Engineer: The target is an HTH araC/xylS-type domain-containing protein from Enterobacteriaceae, possibly just one domain of it: MHVITATALVKELIAGLFCDDYSKPSQRKMALLLLEILSEAPPLAAELPMPHDERLACAARELLVNHRWEASLSDLAYIATMSERTFSRLFIKDTGFSFRTWKQRARICASLDLLANGISIKQVAYQLGFSCPAAFTAAFRAILDSTPRDFLP

The starting binder is a 125-residue nanobody: QVQLQESGGGTVQPGGSLKLSCSAAPETKYPIERTGWFRQAPGQEREFVAGIDLFDGKTYYADSVKGRFTISRDNAMNAVYLQMNSVKAEDTAVYYCAADHSYLDIRDEKDYDYWGQGTQVTVSS

In silico complex, binder last:
Amino acid sequence: MHVITATALVKELIAGLFCDDYSKPSQRKMALLLLEILSEAPPLAAELPMPHDERLACAARELLVNHRWEASLSDLAYIATMSERTFSRLFIKDTGFSFRTWKQRARICASLDLLANGISIKQVAYQLGFSCPAAFTAAFRAILDSTPRDFLP
Amino acid sequence: QVQLQESGGGTVQPGGSLKLSCSAAPETKYPIERTGWFRQAPGQEREFVAGIDLFDGKTYYADSVKGRFTISRDNAMNAVYLQMNSVKAEDTAVYYCAADHSYLDIRDEKDYDYWGQGTQVTVSS
Repeated sequence: MHVITATALVKELIAGLFCDDYSKPSQRKMALLLLEILSEAPPLAAELPMPHDERLACAARELLVNHRWEASLSDLAYIATMSERTFSRLFIKDTGFSFRTWKQRARICASLDLLANGISIKQVAYQLGFSCPAAFTAAFRAILDSTPRDFLP
Repeated sequence: QVQLQESGGGTVQPGGSLKLSCSAAPETKYPIERTGWFRQAPGQEREFVAGIDLFDGKTYYADSVKGRFTISRDNAMNAVYLQMNSVKAEDTAVYYCAADHSYLDIRDEKDYDYWGQGTQVTVSS
């Protein structure tokens, strides 16, 4: 699992591209390096492993595509036509994460685009179904080893 | 494979206190997400005592021990504790630590993958 290291360097390169302190030739080199890193490292989407089982994958896509952040394990097990016990155990086998840990990672991944577009930390936390901004910030630090503020323009 | 080890059992007088601990080693392929304490008195079925959800820190207690027992964790020691206060004769049992990788019914022993060998607690009059 190497996403955090690539994310930190990728973040600094993106910041450099929008910084007027660097010359155009320097910014071009930063862009070329960023493209090379993205082609070599797994993308951020690959850091959220999808289940291989077709029914689990269908339920996971339902959550992601429709932003069902309030969906319970029961709700998704129903969609997958499985018992909760079967869903839970197969999900960790297929993804390496319990469903709730996987969902937390999914919410943090979704937060990056929202933050990049300038949506406030408070609004991002509530859009993604966190109880408060502090809970969002704690989960963000646990997963990305950075703060949400670092990802605002 | 996770191996759980209980410690702290022994004999205690009614109204006394005892602290049980549960440690896990070595680390498993998947993170442990909850730990529970169960007990079994002679001639009775194993029953839930207390549990802690390591994902959010919430704690759960059987009605018979609520207000007397406290479950807690120590992340630095990778350990979970059961503080038993105001113990009663009916608390006499073998106490088992249990853990698993997923969140289901924290009170249901069937959902726990790993179990310790148990530690005897005896409340003697």

Numbering runs sequentially along each chain, without an antibody scheme. How does the design sit?

Analyst: Every structure and outcome here is a computed prediction, with no lab measurement behind it. The nanobody lies against a largely helical, arginine-rich face. The target's Arg100 forms salt bridges with Glu33 in CDR1 and Asp53 in CDR2, while the binder's Phe55 and Tyr103 rest against it. Glu33 also hydrogen-bonds to the target's Ser98 and Thr101.

In CDR3, Asp111 and Asp113 pair with the target's Arg85 and Arg89, and Leu104 leans on its Arg85 and Ser88. The binder's Tyr30 and His101 cover the target's Ile92. This design is our baseline until a candidate beats it.

Engineer: True or false: L104A, D108P, D111N and D113S together weaken binding.

Analyst: True, predicted binding falls sharply, and no reliable pose emerges. These CDR3 swaps remove three negative charges facing the target's Arg85 and Arg89 and shorten the leucine beside them. Lost charge pairing is a plausible cause, but the swaps can't be separated.

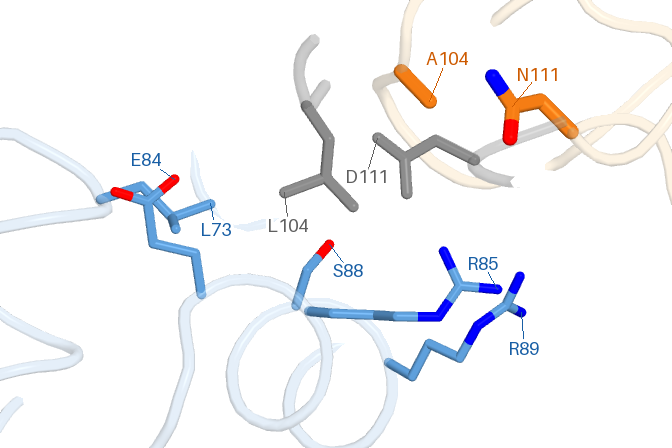
L104A and D111N near the target's Arg85, Ser88 and Arg89, with old side chains gray, new ones orange and target residues blue. The close-ups each come from a single predicted structure, whose polar contacts are dashed; the description keeps to bonds found in a majority of the models.

Engineer: Tell me what F55S, L104I and D113P do to affinity.

Analyst: They lower it greatly in the prediction, leaving the binder's placement uncertain. Serine removes the CDR2 ring lying on the target's Arg100 and Gln104. Proline can't pair with the target's Arg89 and may also constrain CDR3.

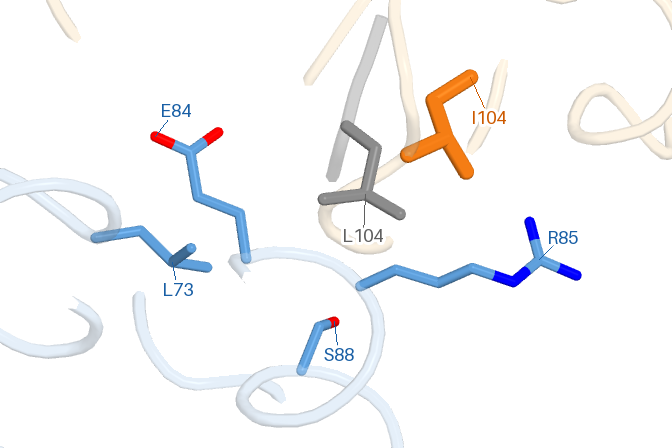
L104I beside the target's Leu73, Glu84, Arg85 and Ser88.

Engineer: Would Y30W, D53R, S102E and D113Y be a gain or a loss?

Analyst: A large predicted loss, without a trustworthy pose. D53R puts a positive charge where an acid meets the target's Arg100, which could be repulsive. D113Y gives up the acid facing its Arg89, and Y30W adds bulk over its Ile92.

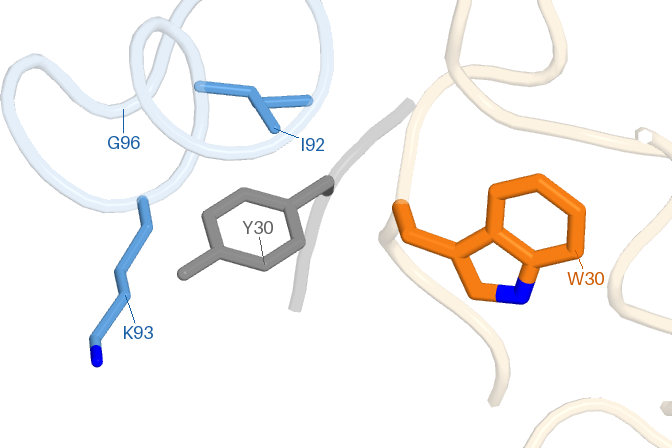
Y30W laid onto the baseline pose, near the target's Ile92, Lys93 and Gly96.

Engineer: Should I prioritize F55W when choosing which binders to make?

Analyst: No particular reason; predicted binding is about the same. Tryptophan keeps phenylalanine's contacts with the target's Arg100 and Gln104 and also reaches its Thr101. This CDR2 position seems to have room for a larger ring without rewarding it, so Phe55 stays.

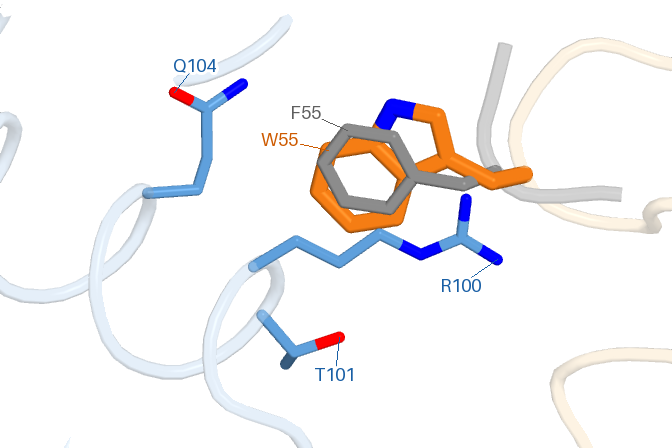
F55W with the target's Arg100, Thr101 and Gln104.

Engineer: Should Y30F, F55N and Y103F go into the affinity-maturation round?

Analyst: No; they are expected to undermine binding badly, and the model can't settle on a pose. Both tyrosines lose only a hydroxyl, whereas asparagine takes away a whole ring from the target's Arg100. That makes F55N a suspect, though an unproven one.

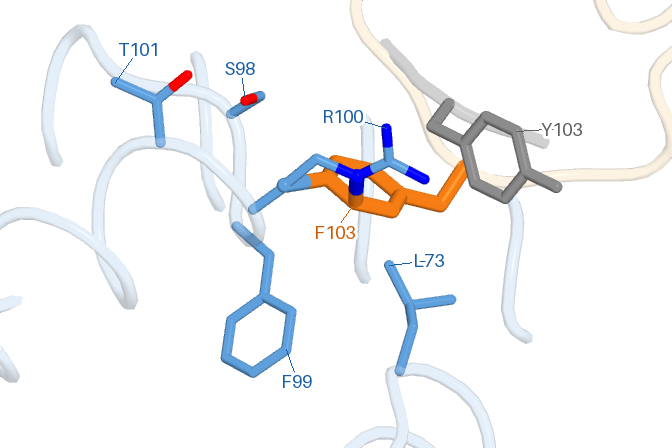
Y103F near the target's Ser98, Phe99, Arg100 and Thr101.

Engineer: Do E33A, D53T, S102T and Y103G compromise binding relative to the baseline?

Analyst: Yes, severely in the model, which finds no convincing pose. The target's Arg100 loses both acidic partners and the CDR3 ring against it. Alanine also can't make Glu33's side-chain hydrogen bonds. Stripping so much from one spot probably outweighs whatever S102T does.

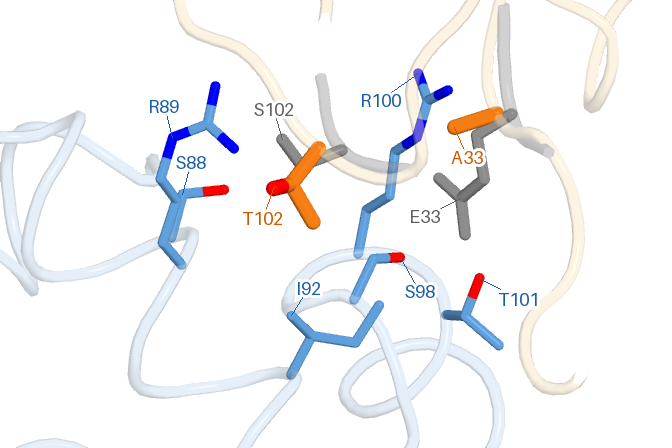
E33A and S102T overlaid on the baseline pose, near the target's Ser88, Ser98, Arg100 and Thr101.

Engineer: True or false: R34M, D100N and H101P make the nanobody a weaker binder.

Analyst: False, it is predicted to become stronger, and this is the new baseline. Binder positions 34 in CDR1 and 100 in CDR3 make no consistent target contact before or after. Pro101 rests on the target's Ile92 as histidine did, while the binder's Leu104 shifts from the target's Arg85 and Ser88 to its Glu84. Proline may steady the loop, but the contacts don't explain the gain.

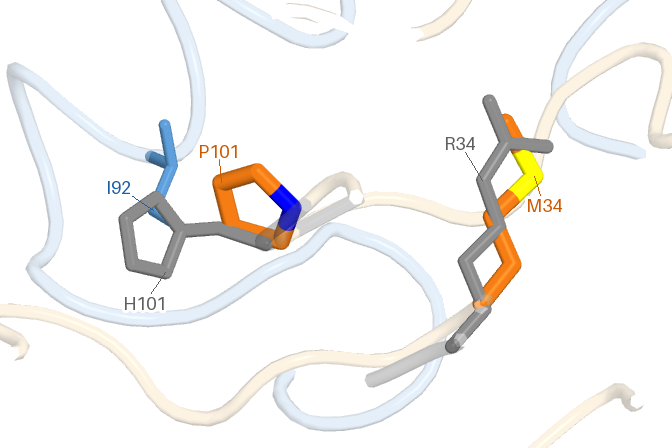
H101P and R34M, shown with the target's Ile92.

Engineer: What do D53T, K110Y and D111N do to affinity?

Analyst: Computed affinity drops steeply, with no dependable pose. The binder's Lys110 only grazes the target, but Asp53 and Asp111 bridge to the target's Arg100 and Arg85. Threonine and asparagine can hydrogen-bond yet carry no charge, which may be too little here.

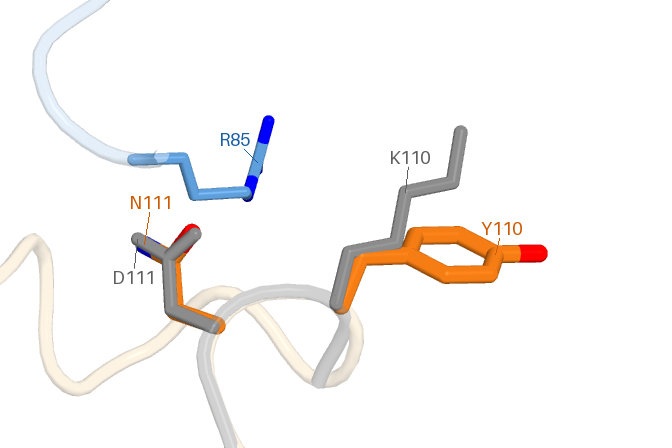
K110Y and D111N placed on the baseline pose, near the target's Arg85.

Engineer: Are D53L, S102R, Y103N and L104I a gain or a loss for binding?

Analyst: A heavy loss by prediction, and the pose is unresolved. The target's Arg100 is deprived of an acid and a ring. S102R also brings a long, positive side chain to an already positive surface, which is probably unhelpful.

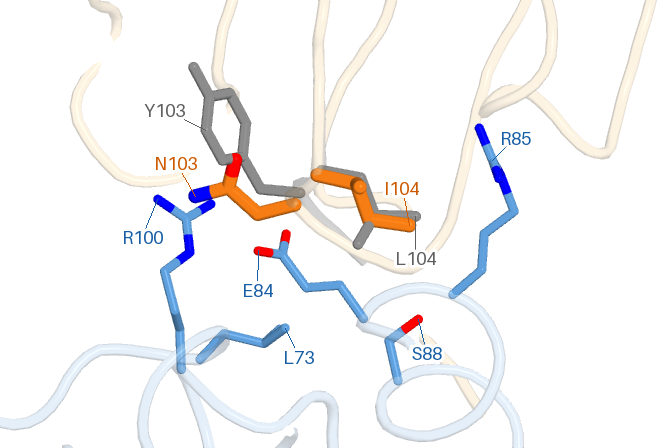
L104I and Y103N superposed on the baseline pose, near the target's Glu84, Arg85, Ser88 and Arg100.

Engineer: Should a candidate with Y30F, E33D, S102D and Y103I get priority?

Analyst: No, deprioritize it; modelled binding falls a long way and the placement is unreliable. Aspartate keeps Glu33's charge but is one carbon shorter, so it may not reach the target's Ser98, Thr101 and Arg100 together. Isoleucine also lacks Tyr103's flat face against that arginine.

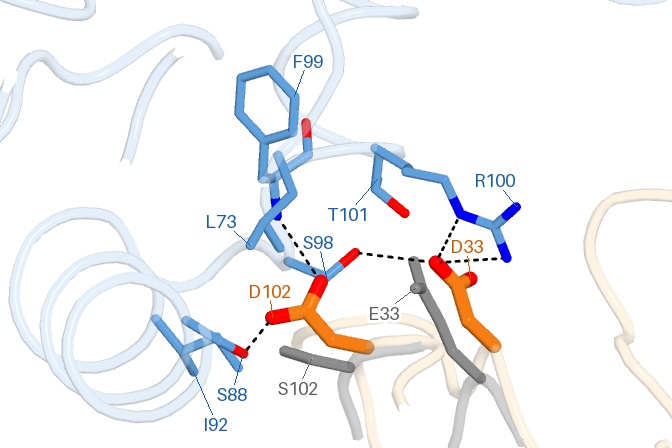
E33D and S102D near the target's Ser88, Ser98, Arg100 and Thr101.

Engineer: Do E33H, F55Y, D111Q and D113Q belong in the maturation round?

Analyst: No; they look very damaging in the prediction, which offers no credible pose. The swaps remove an acid from each of the target's Arg100, Arg85 and Arg89. Polar replacements may not substitute for those charges, and F55Y can't be judged in this company.

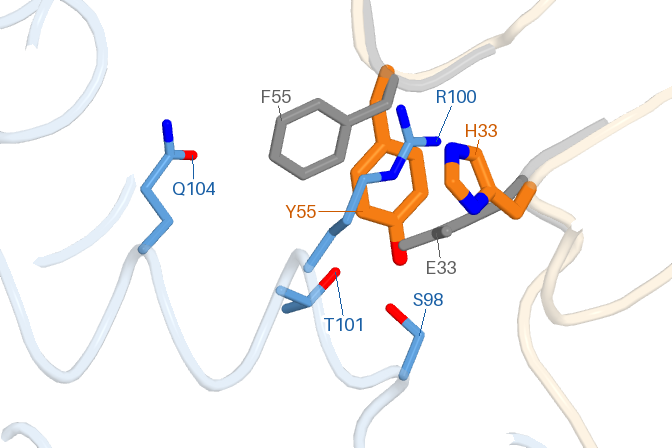
E33H and F55Y set onto the baseline pose, beside the target's Ser98, Arg100, Thr101 and Gln104.

Engineer: Would E33D, F55L, L104Y and D113E compromise the baseline's binding?

Analyst: Yes, the predicted setback is large, with no clear pose. Every charge is preserved, so geometry is the likelier problem. Around the target's Arg100, an acid shortens and a ring becomes leucine, while both CDR3 side chains grow.

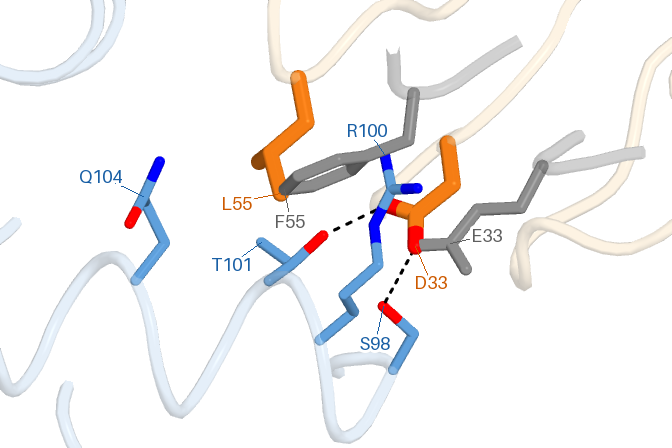
E33D and F55L by the target's Ser98, Arg100, Thr101 and Gln104.

Engineer: True or false: Y30F, D53L and D113E weaken binding.

Analyst: True, it is expected to be much weaker, and the model can't place the binder with confidence. Y30F and D113E are chemically mild, while D53L replaces a salt bridge to the target's Arg100 with a hydrophobic side chain. That is the likeliest cause, though it isn't isolated.

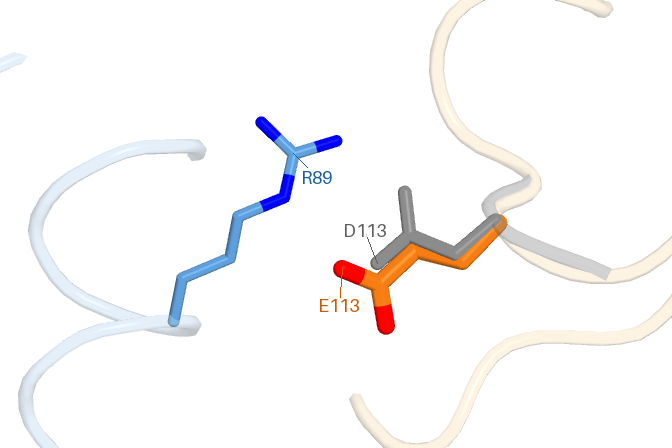
D113E laid onto the baseline pose, near the target's Arg89.

Engineer: Tell me what S102T alone does to affinity.

Analyst: It raises predicted affinity and becomes the baseline. In CDR3, serine only brushes the target's Ser88 and Ser98, whereas threonine sits against Ser88, probably helped by its extra methyl group. The binder's Leu104 returns from the target's Glu84 to its Arg85, and Glu33 loses its hydrogen bond to the target's Thr101. The same swap appeared in an earlier candidate that fared badly, so a poor combination can hide a useful member.

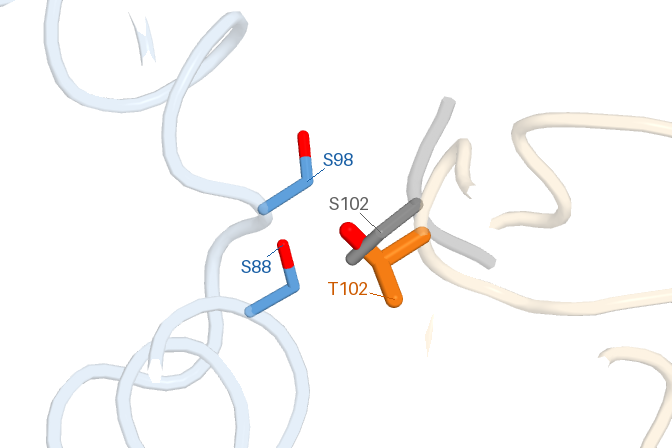
S102T with the target's Ser88 and Ser98.

Engineer: Would Y30F, P101I, L104F and D105E be a gain or a loss?

Analyst: A large computed loss. The binder's Phe30 and Ile101 still touch the target's Ile92, and Phe30 trades the target's Gly96 for its Lys93. The new Phe104 spreads over the target's Leu73, Glu84, Arg85 and Ser88, while Glu105 has no lasting contact. Broader contact doesn't ensure a better design. Losing the proline might matter, but the contacts leave the cause open.

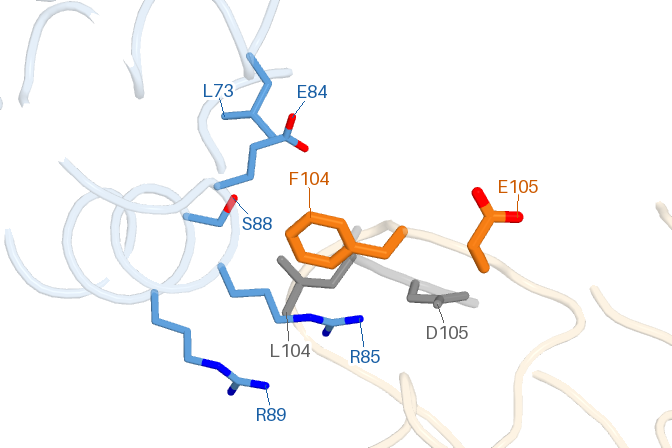
L104F and D105E near the target's Leu73, Glu84, Arg85, Ser88 and Arg89.

Engineer: Should I prioritize D113G?

Analyst: No; predicted binding falls sharply with this one swap. The salt bridge to the target's Arg89 disappears, and the binder's Leu104 comes off the target's Arg85. Glycine removes the charge and allows more backbone motion, so it may unsettle CDR3 beyond the one broken pair.

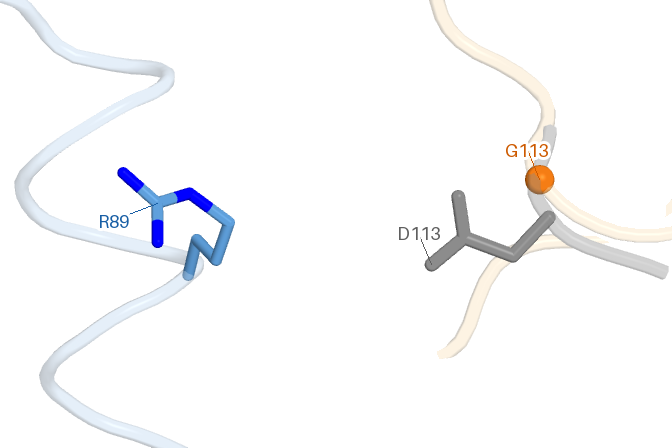
D113G beside the target's Arg89.

Engineer: Should F55Y, Y103F and D113E go into the maturation round?

Analyst: They're optional; modelled binding barely shifts, and the baseline stays. Both rings remain on the target's Arg100, and Tyr55 adds a hydrogen bond to the target's Gln104. Glu113 loses the bridge to Arg89, while the binder's Lys110 gains a backbone hydrogen bond to the target's Arg85. Gains may offset losses, or glycine's flexibility may have hurt more than the missing bridge did.

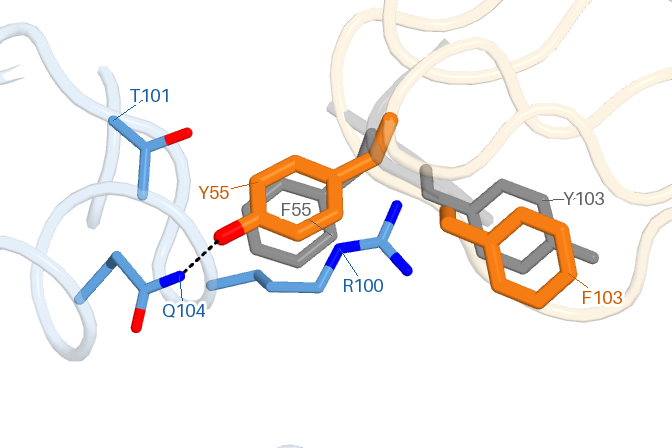
F55Y and Y103F with the target's Arg100, Thr101 and Gln104.

Engineer: Do T28L, L104V, D108N and K110E compromise binding relative to the baseline?

Analyst: No, they are a predicted improvement and are carried forward. Position 28 in CDR1 stays clear of the target. In CDR3, Val104 gives up leucine's contact with the target's Arg85, and Asn108 loses the salt bridge that aspartate had formed with it. The binder's Asp113 now pairs with that arginine, and Glu110 lightly touches it. Replacing lysine with an acid may suit this positive patch, but no single swap can take the credit.

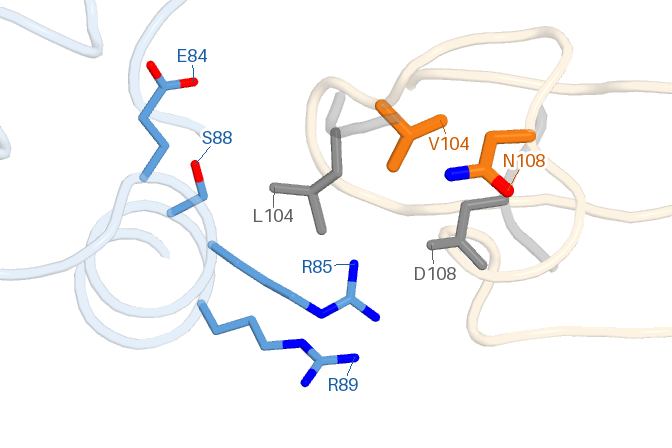
L104V and D108N near the target's Glu84, Arg85, Ser88 and Arg89.

Engineer: Which design comes out best overall?

Analyst: That one, carrying T28L, R34M, D100N, H101P, S102T, L104V, D108N and K110E. It is predicted to bind far better than the start, although its modelled interface is only moderately certain.

Its sequence is: QVQLQESGGGTVQPGGSLKLSCSAAPELKYPIEMTGWFRQAPGQEREFVAGIDLFDGKTYYADSVKGRFTISRDNAMNAVYLQMNSVKAEDTAVYYCAANPTYVDIRNEEDYDYWGQGTQVTVSS

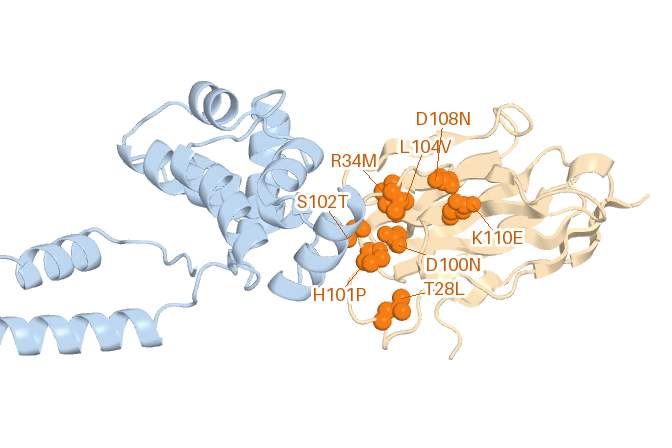
The final complex, with the target pale blue, the binder pale orange and side chains that differ from the start as orange spheres.

Engineer: What does this target want from a binder?

Analyst: The predictions favor acids and rings around the target's Arg100. That means Glu33 and Asp53 for charge pairing, with aromatic side chains at binder positions 55 and 103, where the exact ring seems flexible. They also favor an acidic CDR3, with Asp111 meeting the target's Arg85 and Asp113 meeting both Arg85 and Arg89.

Between those patches, the favored design has Tyr30 on the target's Ile92 and Gly96, and the compact Thr102 against its Ser88, Ile92 and Ser98. Binder position 104 doesn't seem to need a large contact.

The predictions argue against glycine at binder position 113. More tentatively, since those swaps come only in groups, they disfavor neutralizing the paired acids at 33, 53 and 111, shortening Glu33, removing the rings, or adding positive charge opposite the arginines.